The starting design is a 74-residue minibinder that lays its second and third helices against cytidine deaminase from the Terrabacteria group.

Target sequence: MKEKLTSLIKNSYAPYSNVHFACIVETKSGNFYSGVNVENASYGATICAERNAINSAICAGEREFSALYLMTDLDSIAYPCNLCKQTMLEFFDDKVLFNIMNTKGDMEVLSFKEVMTKIFSKGDLM

Starting binder sequence: FFKEIKRLVRKLIKENENDKLLYRMLIDYDEAIEAVYKSMIYYKKRKDKEKYNLYRDFYIQLVKEVLEIAKELQ

Computed backbone of the complex, before any changes:
């Protein structure tokens, strides 16, 4: 997973924040789908790596997920934003495992319930 | 309550435009609160109790988080 995410993150389009994300979701059928963040000058039009990966799985006809792998190039771990969390509420059950990491070797494994309690931390970015 | 929380978030955005990361975080809250509220109302109308409860709980969590952020920024 780490090697695939390291390759994917290079395709991230983040000219406004310069913060890059790559995501891979695993479906219950055993397939994998990828996404990177695609920023817009209007932050509301930005699409997160998580949503791109989930949408790719949905586009392929998938509906059920087992794991999510998220990588950032920040010095700390960055948790999913609130728009991605609400997307996850549409499709994820509480058995989905989150592997959240950076390019610096930091990693956390969290349940969906735990991720829902995490704020995209301003302290990690400050 | 929804209108009041939206006004608070919009006020915080305007007051913190120069802090790039905080600004981005507040925009995320502004958009998520509105979208989650709409989803909550949608599932209430459809009498989908399970989905209504999921979005209601997330809405309440988002409101609490915004109130805490506002307190820290005073």
């Amino acid at each position: 997973m780490k090697e695939k995410l390291t390759s994917l993150i290079k395709n991230s389009y983040a000219p406004y924040s310069n913060v890059h994300f790559a995501c891979i979701v695993e479906t219950k059928s055993g397939n994998f789908y990828s996404g990177v963040n695609v920023e817009n000058a209007s932050y509301g039009a930005t699409i997160c790596a998580e949503r791109n990966a989930i949408n790719s799985a949905i586009c392929a006809g998938e509906r059920e997920f087992s794991a999510l792998y998220l990588m950032t190039d920040l010095d700390s771990i960055a948790y999913p934003c609130n728009l991605c969390k609400q997307t996850m509420l549409e499709f994820f059950d509480d058995k989905v495992l989150f592997n959240i990491m950076n390019t610096k070797g930091d990693m956390e494994v969290l349940s969906f319930k735990e991720v829902m309690t995490k704020i995209f931390s301003k302290g990690d970015l400050m | 309550f929804f209108k009041e929380i939206k006004r608070l978030v919009r006020k915080l955005i305007k007051e913190n435009e120069n802090d790039k990361l905080l600004y981005r975080m507040l925009i995320d809250y502004d958009e998520a609160i509105e979208a989650v509220y709409k989803s909550m109302i949608y599932y209430k109308k459809r009498k989908d109790k399970e989905k209504y409860n999921l979005y209601r709980d997330f809405y309440i969590q988002l409101v609490k988080e915004v109130l805490e952020i506002a307190k820290e920024l005073q």

On helix 2, binder Asp28 hydrogen-bonds to target Asn82 and to the backbone there and at Leu83, while binder Tyr23, Arg24 and Ile27 gather around target Tyr43. On helix 3, binder Phe58 lies across target Asn82, Lys85, Gln86, Leu89 and Met116. All structures and effects on binding described here are computational judgments, not measurements. Each mutant is built on, and compared with, the best design so far, called the parent sequence.

When Lys20 to Phe and Ile27 to Glu are introduced, the predicted complex is much tighter. On helix 2, Lys20 only grazes target Tyr43, whereas Phe20 rests against target Tyr16 and Ser17, plausibly burying more loop surface. Glu27 keeps the contact with target Tyr43, and binder Arg24 trades its salt bridge to target Glu39 for hydrogen bonds to Thr46 and the Asn40 backbone. Both swaps are carried forward, and neither can be credited alone.

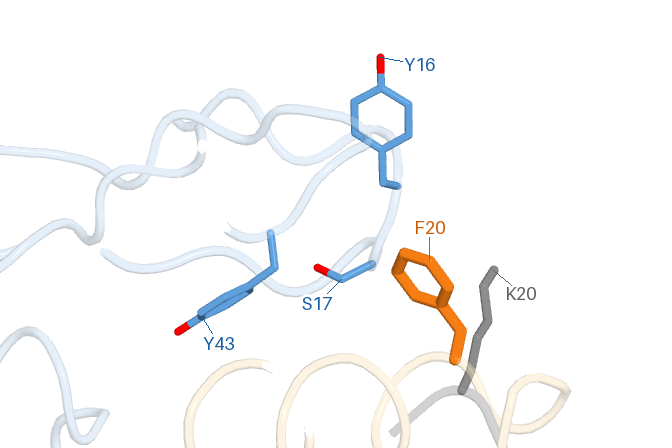
Lys20 to Phe near target Tyr16, Ser17 and Tyr43, with the old side chain gray, the new one orange and the target residues blue. Dashes in these pictures mark polar contacts in a single prediction; a bond that most other predictions lack is treated as absent in the text.

When Ala35 to Thr, Phe58 to Trp and Leu62 to Val are modeled, the complex is greatly destabilized, and no reliable pose emerges. In the parent sequence these positions meet the target helix around Asn82 and Gln86. A larger ring may crowd that surface, and the two β-branched residues may strain the binder's helices.

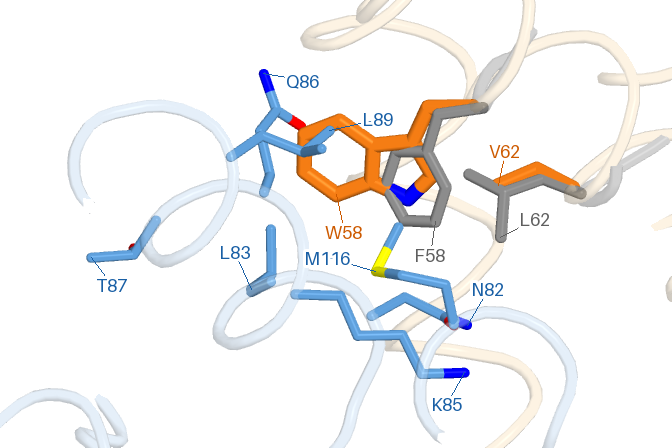
Phe58 to Trp and Leu62 to Val, overlaid on the parent pose beside target Asn82, Gln86 and Met116.

With Asp28 to Ile and Tyr55 to Gln, affinity is expected to fall sharply. The binder cannot be placed with confidence. Isoleucine cannot reproduce the aspartate's hydrogen bonds around target Asn82, and glutamine lacks the ring that covers target Gln86 and Leu89, so either loss could matter.

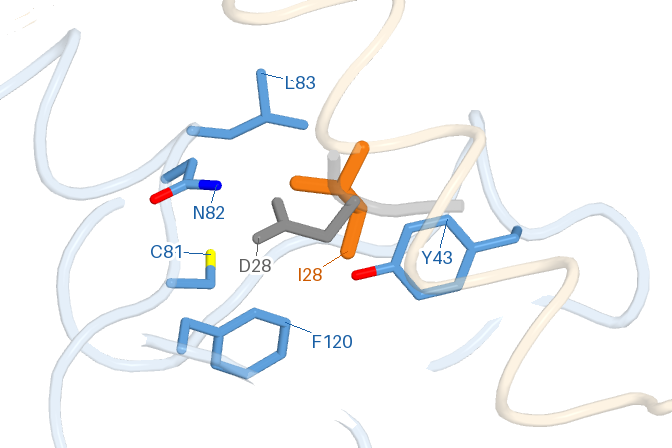
Asp28 to Ile beside target Tyr43, Asn82 and Leu83.

Relative to the parent sequence, Leu21 to Phe, Tyr55 to Met and Gln61 to Glu greatly weaken the predicted association, leaving the pose uncertain. Position 55 again loses its ring, and glutamate may be unable to replace the hydrogen bond from Gln61 to the backbone of target Met116.

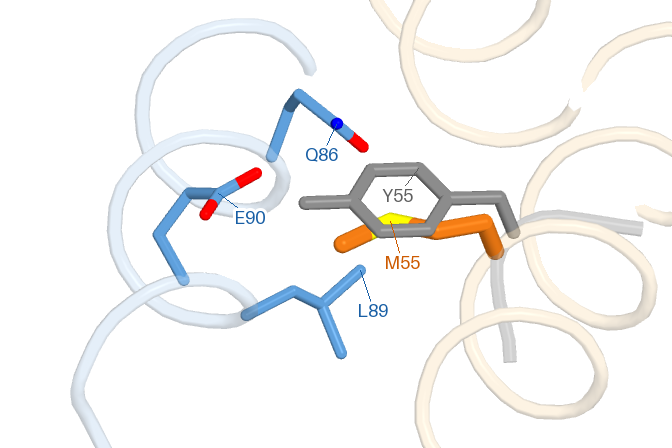
Tyr55 to Met beside target Gln86, Leu89 and Glu90.

For the mutant with Leu22 to Ile, Val36 to Ala and Tyr55 to Phe, computed binding is stronger than that of the parent sequence. Phe55 keeps a ring against target Gln86 and Leu89 but gives up the hydrogen bond to target Glu90, which the binder's own Tyr43 now engages. The smaller Ala36 may be what lets binder Ala35 settle against target Gln86, while Ile22 only brushes target Met126. All three swaps are kept.

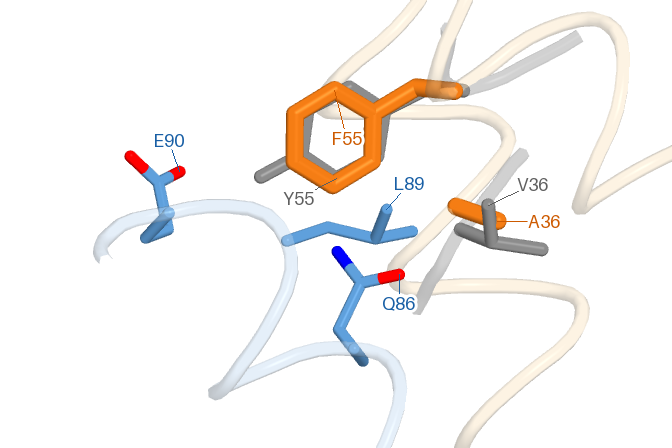
Tyr55 to Phe and Val36 to Ala near target Gln86, Leu89 and Glu90.

When Phe20 to Met, Asp28 to Glu and Ala36 to Ile are introduced, the modeled complex is much weaker. Met20 loses touch with target Tyr16 and Ser17. The longer Glu28 still bonds to target Asn82, but no longer to target Tyr43 or the Leu83 backbone. Ile36 meets target Gln86, while binder Ala35 loses its packing there.

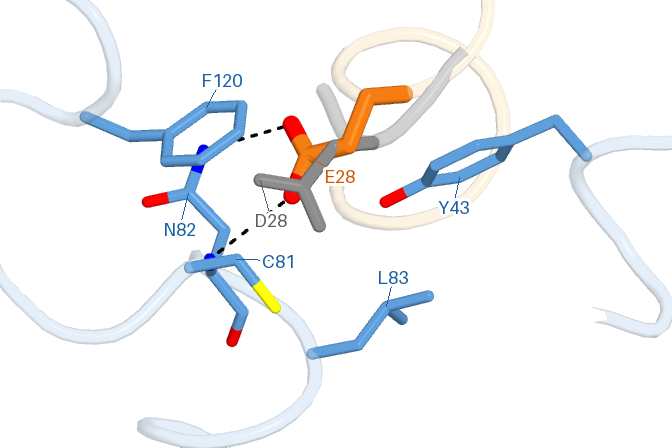
Asp28 to Glu among target Tyr43, Asn82, Leu83 and Phe120.

When Phe1 to Gln, Val63 to Ser and Glu65 to Gln are modeled, the complex is stabilized. Positions 1 and 63 make no lasting contact with the target, and position 65 lies against target Ile119 either way. Binder Tyr29 gains a hydrogen bond to the backbone of target Phe120, but the contacts otherwise explain little. This mutant becomes the parent sequence.

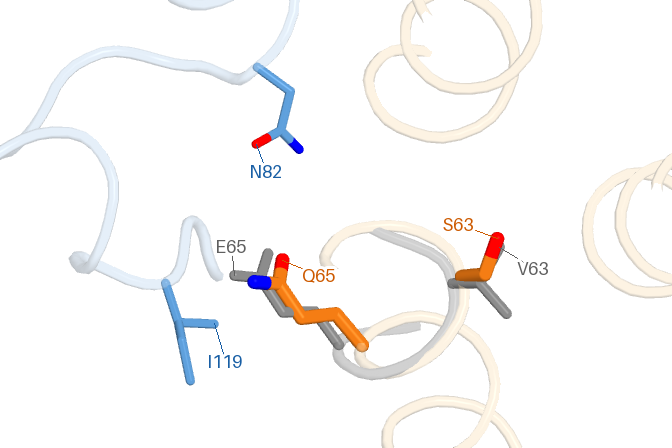
Glu65 to Gln and Val63 to Ser, shown with target Asn82 and Ile119.

With Leu21 to Gly, Glu34 to Lys and Leu54 to Ala, predicted affinity stays about level, and the swaps are not adopted. Trimming the leucines loosens contact with target Leu125 and Met126 at position 21 and with target Leu89 at position 54, suggesting that these contacts are peripheral. Position 34 remains outside the interface.

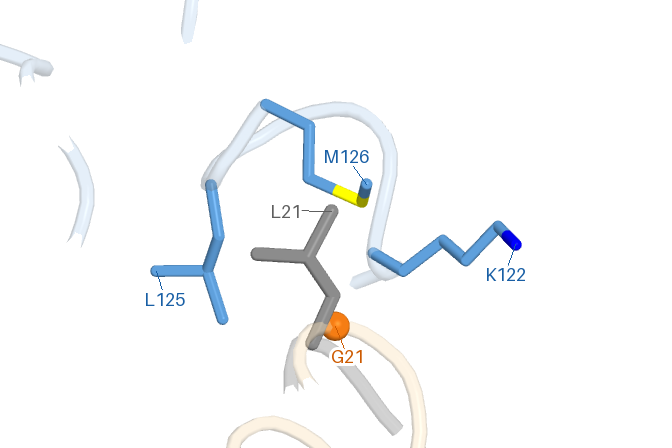
Leu21 to Gly near target Lys122, Leu125 and Met126.

Relative to the parent sequence, Met25 to Gln, Glu31 to Gln and Leu62 to Met hardly alter the computed association. Gln31 still meets target Tyr43 and Leu83, and Met62 still meets target Asn82. Gln25 packs less widely than methionine and bonds to the backbone of target Phe120 as binder Tyr29 ceases to, perhaps an even exchange.

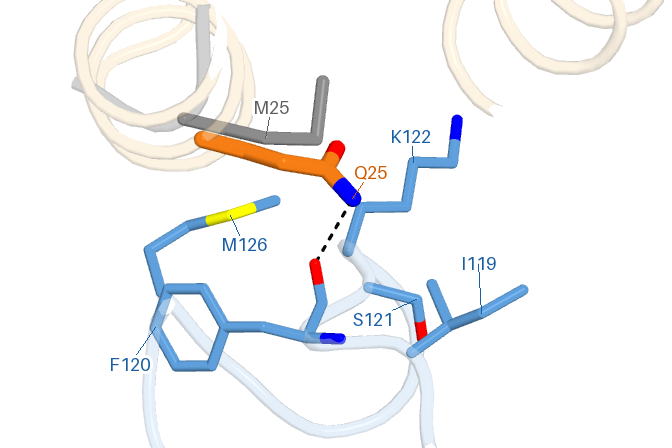
Met25 to Gln beside target Phe120, Ser121 and Lys122.

For the mutant with Leu21 to Met, Arg24 to Ile and Glu27 to Tyr, predicted binding is on par with the parent sequence. Ile24 forfeits the arginine's hydrogen bonds but rests on target Tyr43 and Leu125. Tyr27 covers target Tyr43 and Gly44, and Met21 reaches target Ser17 and Met126. New packing may offset the lost polar contacts.

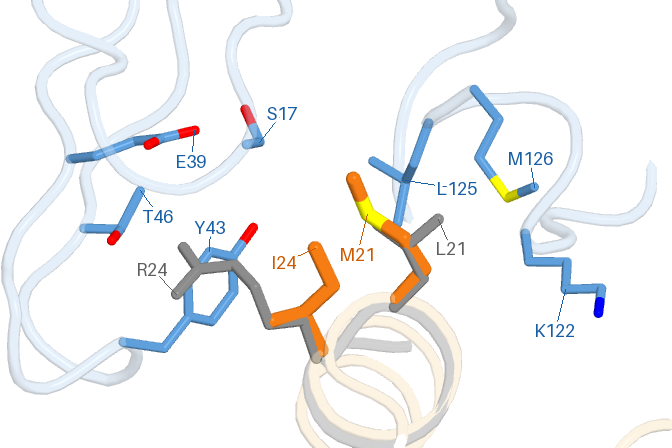
Arg24 to Ile and Leu21 to Met among target Ser17, Tyr43, Thr46 and Leu125.

When Leu21 to Gly and Glu27 to Gln are introduced, the modeled complex is essentially no different. Gln27 stays against target Tyr43, so the charge appears unnecessary, and the leucine's packing against target Leu125 and Met126 again seems dispensable.

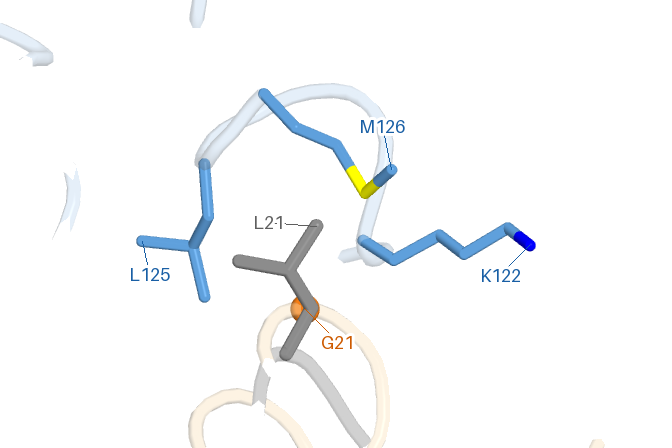
Leu21 to Gly, shown with target Lys122, Leu125 and Met126.

When Asp28 to Tyr, Ala35 to Leu and Ala36 to Asn are modeled, the complex is severely destabilized, with no dependable arrangement of the chains. The swaps remove the carboxylate at target Asn82 and enlarge both alanines beside target Gln86, where space may be short.

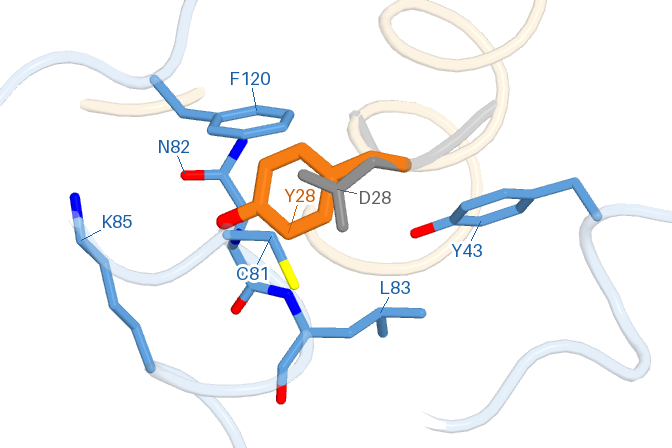
Asp28 to Tyr, overlaid on the parent pose near target Tyr43, Asn82 and Leu83.

With Tyr29 to Phe, Ala32 to His and Gln65 to Met, affinity is expected to drop steeply, and the pose is unresolved. Ala32 sits directly against target Asn82, where histidine may not fit, and Phe29 lacks the hydroxyl that presumably bonds to target Phe120. The part played by Met65 is unclear.

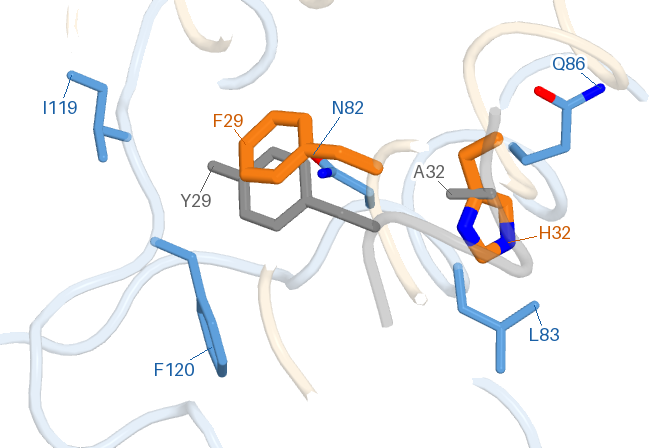
Ala32 to His and Tyr29 to Phe near target Asn82, Leu83 and Phe120.

Relative to the parent sequence, Phe20 to Leu, Leu21 to Glu and Tyr29 to Ala weaken the predicted association. All three new side chains only skim the target. Ala29 loses both the hydrogen bond to target Phe120 and most of the contact with target Asn82, and a restored salt bridge from binder Arg24 to target Glu39 apparently cannot compensate.

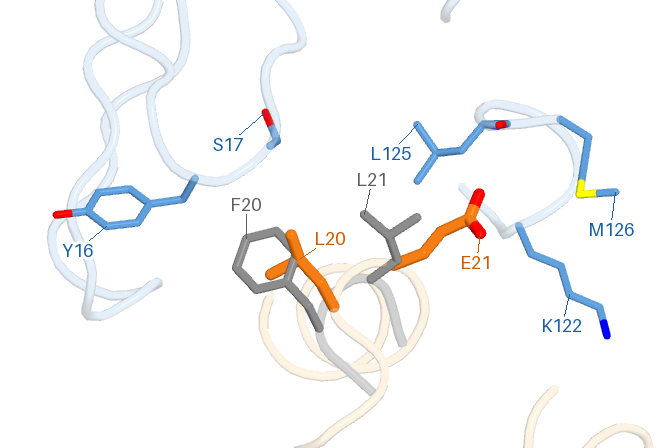
Leu21 to Glu and Phe20 to Leu near target Tyr16, Ser17, Leu125 and Met126.

For the mutant with Phe20 to Leu and Leu54 to Lys, computed binding roughly matches that of the parent sequence. Leu20 lets go of target Tyr16 and Ser17, and Lys54 lies loosely near target Leu89, Phe92 and Asp94. The ring at position 20 therefore seems inessential, which points to Glu21 or Ala29 as the likelier liability in the preceding mutant.

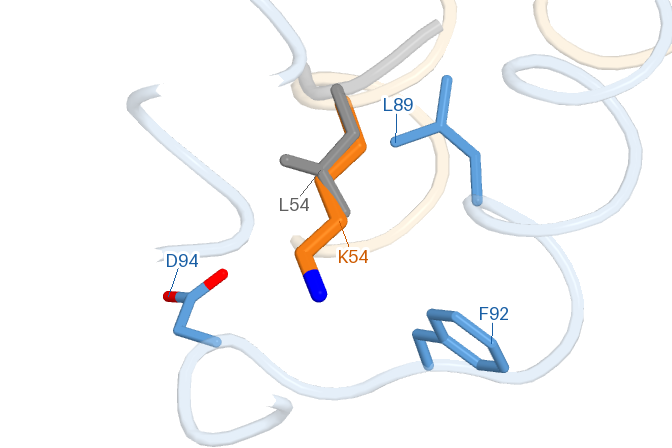
Leu54 to Lys near target Leu89, Phe92 and Asp94.

When Phe20 to Lys and Phe55 to Tyr are introduced, the predicted complex is weaker. Both swaps restore starting residues. Lys20 scarcely reaches target Tyr16, while Tyr55 regains hydrogen bonding to target Glu90 and binder Lys51 loses its bond to the backbone of target Leu89. An added hydrogen bond thus guarantees no gain, though either swap could be responsible.

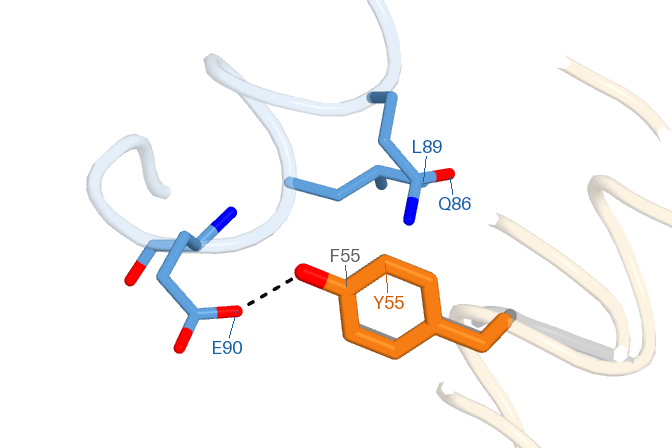
Phe55 to Tyr beside target Gln86, Leu89 and Glu90.

When Asp28 to Asn, Glu31 to Phe and Ala36 to Glu are modeled, the complex is strongly destabilized and has no trustworthy pose. Asparagine keeps the aspartate's shape but not its charge, and may accept hydrogen bonds from the target backbone less well. Added bulk near target Leu83 and Gln86 could also contribute.

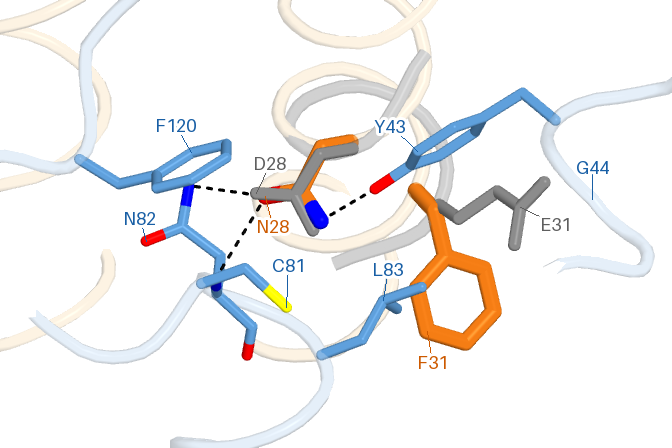
Asp28 to Asn and Glu31 to Phe near target Tyr43, Asn82 and Leu83.

With Leu21 to Val, Asp28 to Ile and Glu31 to Ile, affinity is expected to decrease greatly, and the binder finds no convincing placement. Position 21 tolerates other swaps, so the likelier causes are the lost hydrogen bonds of Asp28 or a branched side chain at position 31, beside target Tyr43 and Leu83.

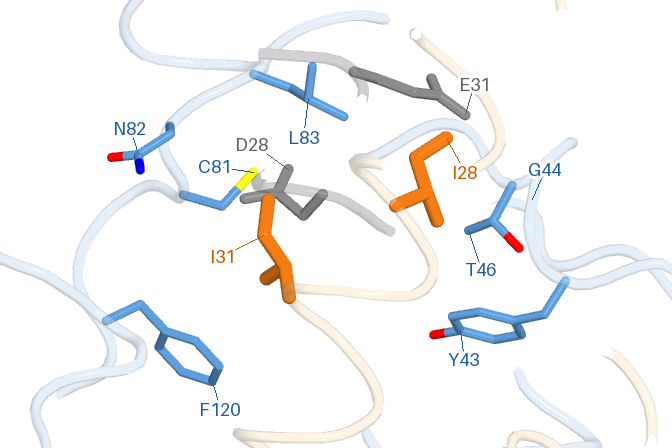
Asp28 to Ile and Glu31 to Ile near target Tyr43, Asn82 and Leu83.

The best design overall is the seventh mutant, which is predicted to bind far better than the start. It accumulates Phe1 to Gln, Lys20 to Phe, Leu22 to Ile, Ile27 to Glu, Val36 to Ala, Tyr55 to Phe, Val63 to Ser and Glu65 to Gln.

Final binder sequence: QFKEIKRLVRKLIKENENDFLIYRMLEDYDEAIEAAYKSMIYYKKRKDKEKYNLFRDFYIQLSKQVLEIAKELQ

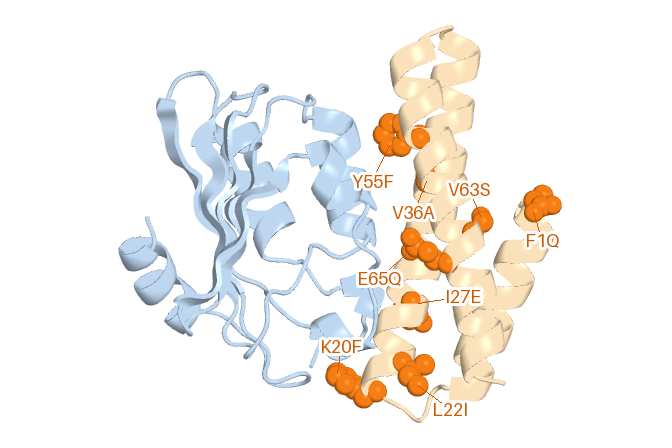
The final complex, with the target pale blue, the binder pale orange and the side chains that differ from the start as orange spheres.

Although the swaps come in groups and individual roles are inferred, the predictions favor a binder centered on Asp28, whose short carboxylate engages target Tyr43, Asn82 and the Leu83 backbone. Every mutant that replaces it fares far worse, even with glutamate or asparagine. Around it they favor alanines at binder positions 32, 35 and 36, facing target Asn82 and Gln86, and Tyr29 reaching target Phe120. On helix 3 they favor phenylalanines at positions 55 and 58, over target Gln86 and Leu89. At the edge, binder position 20 appears better served by phenylalanine or leucine than by lysine, while positions 21, 24, 25, 27 and 54 allow some variety. The changes to avoid are replacing Asp28, enlarging the close-set alanines, and removing the rings at positions 29 and 55.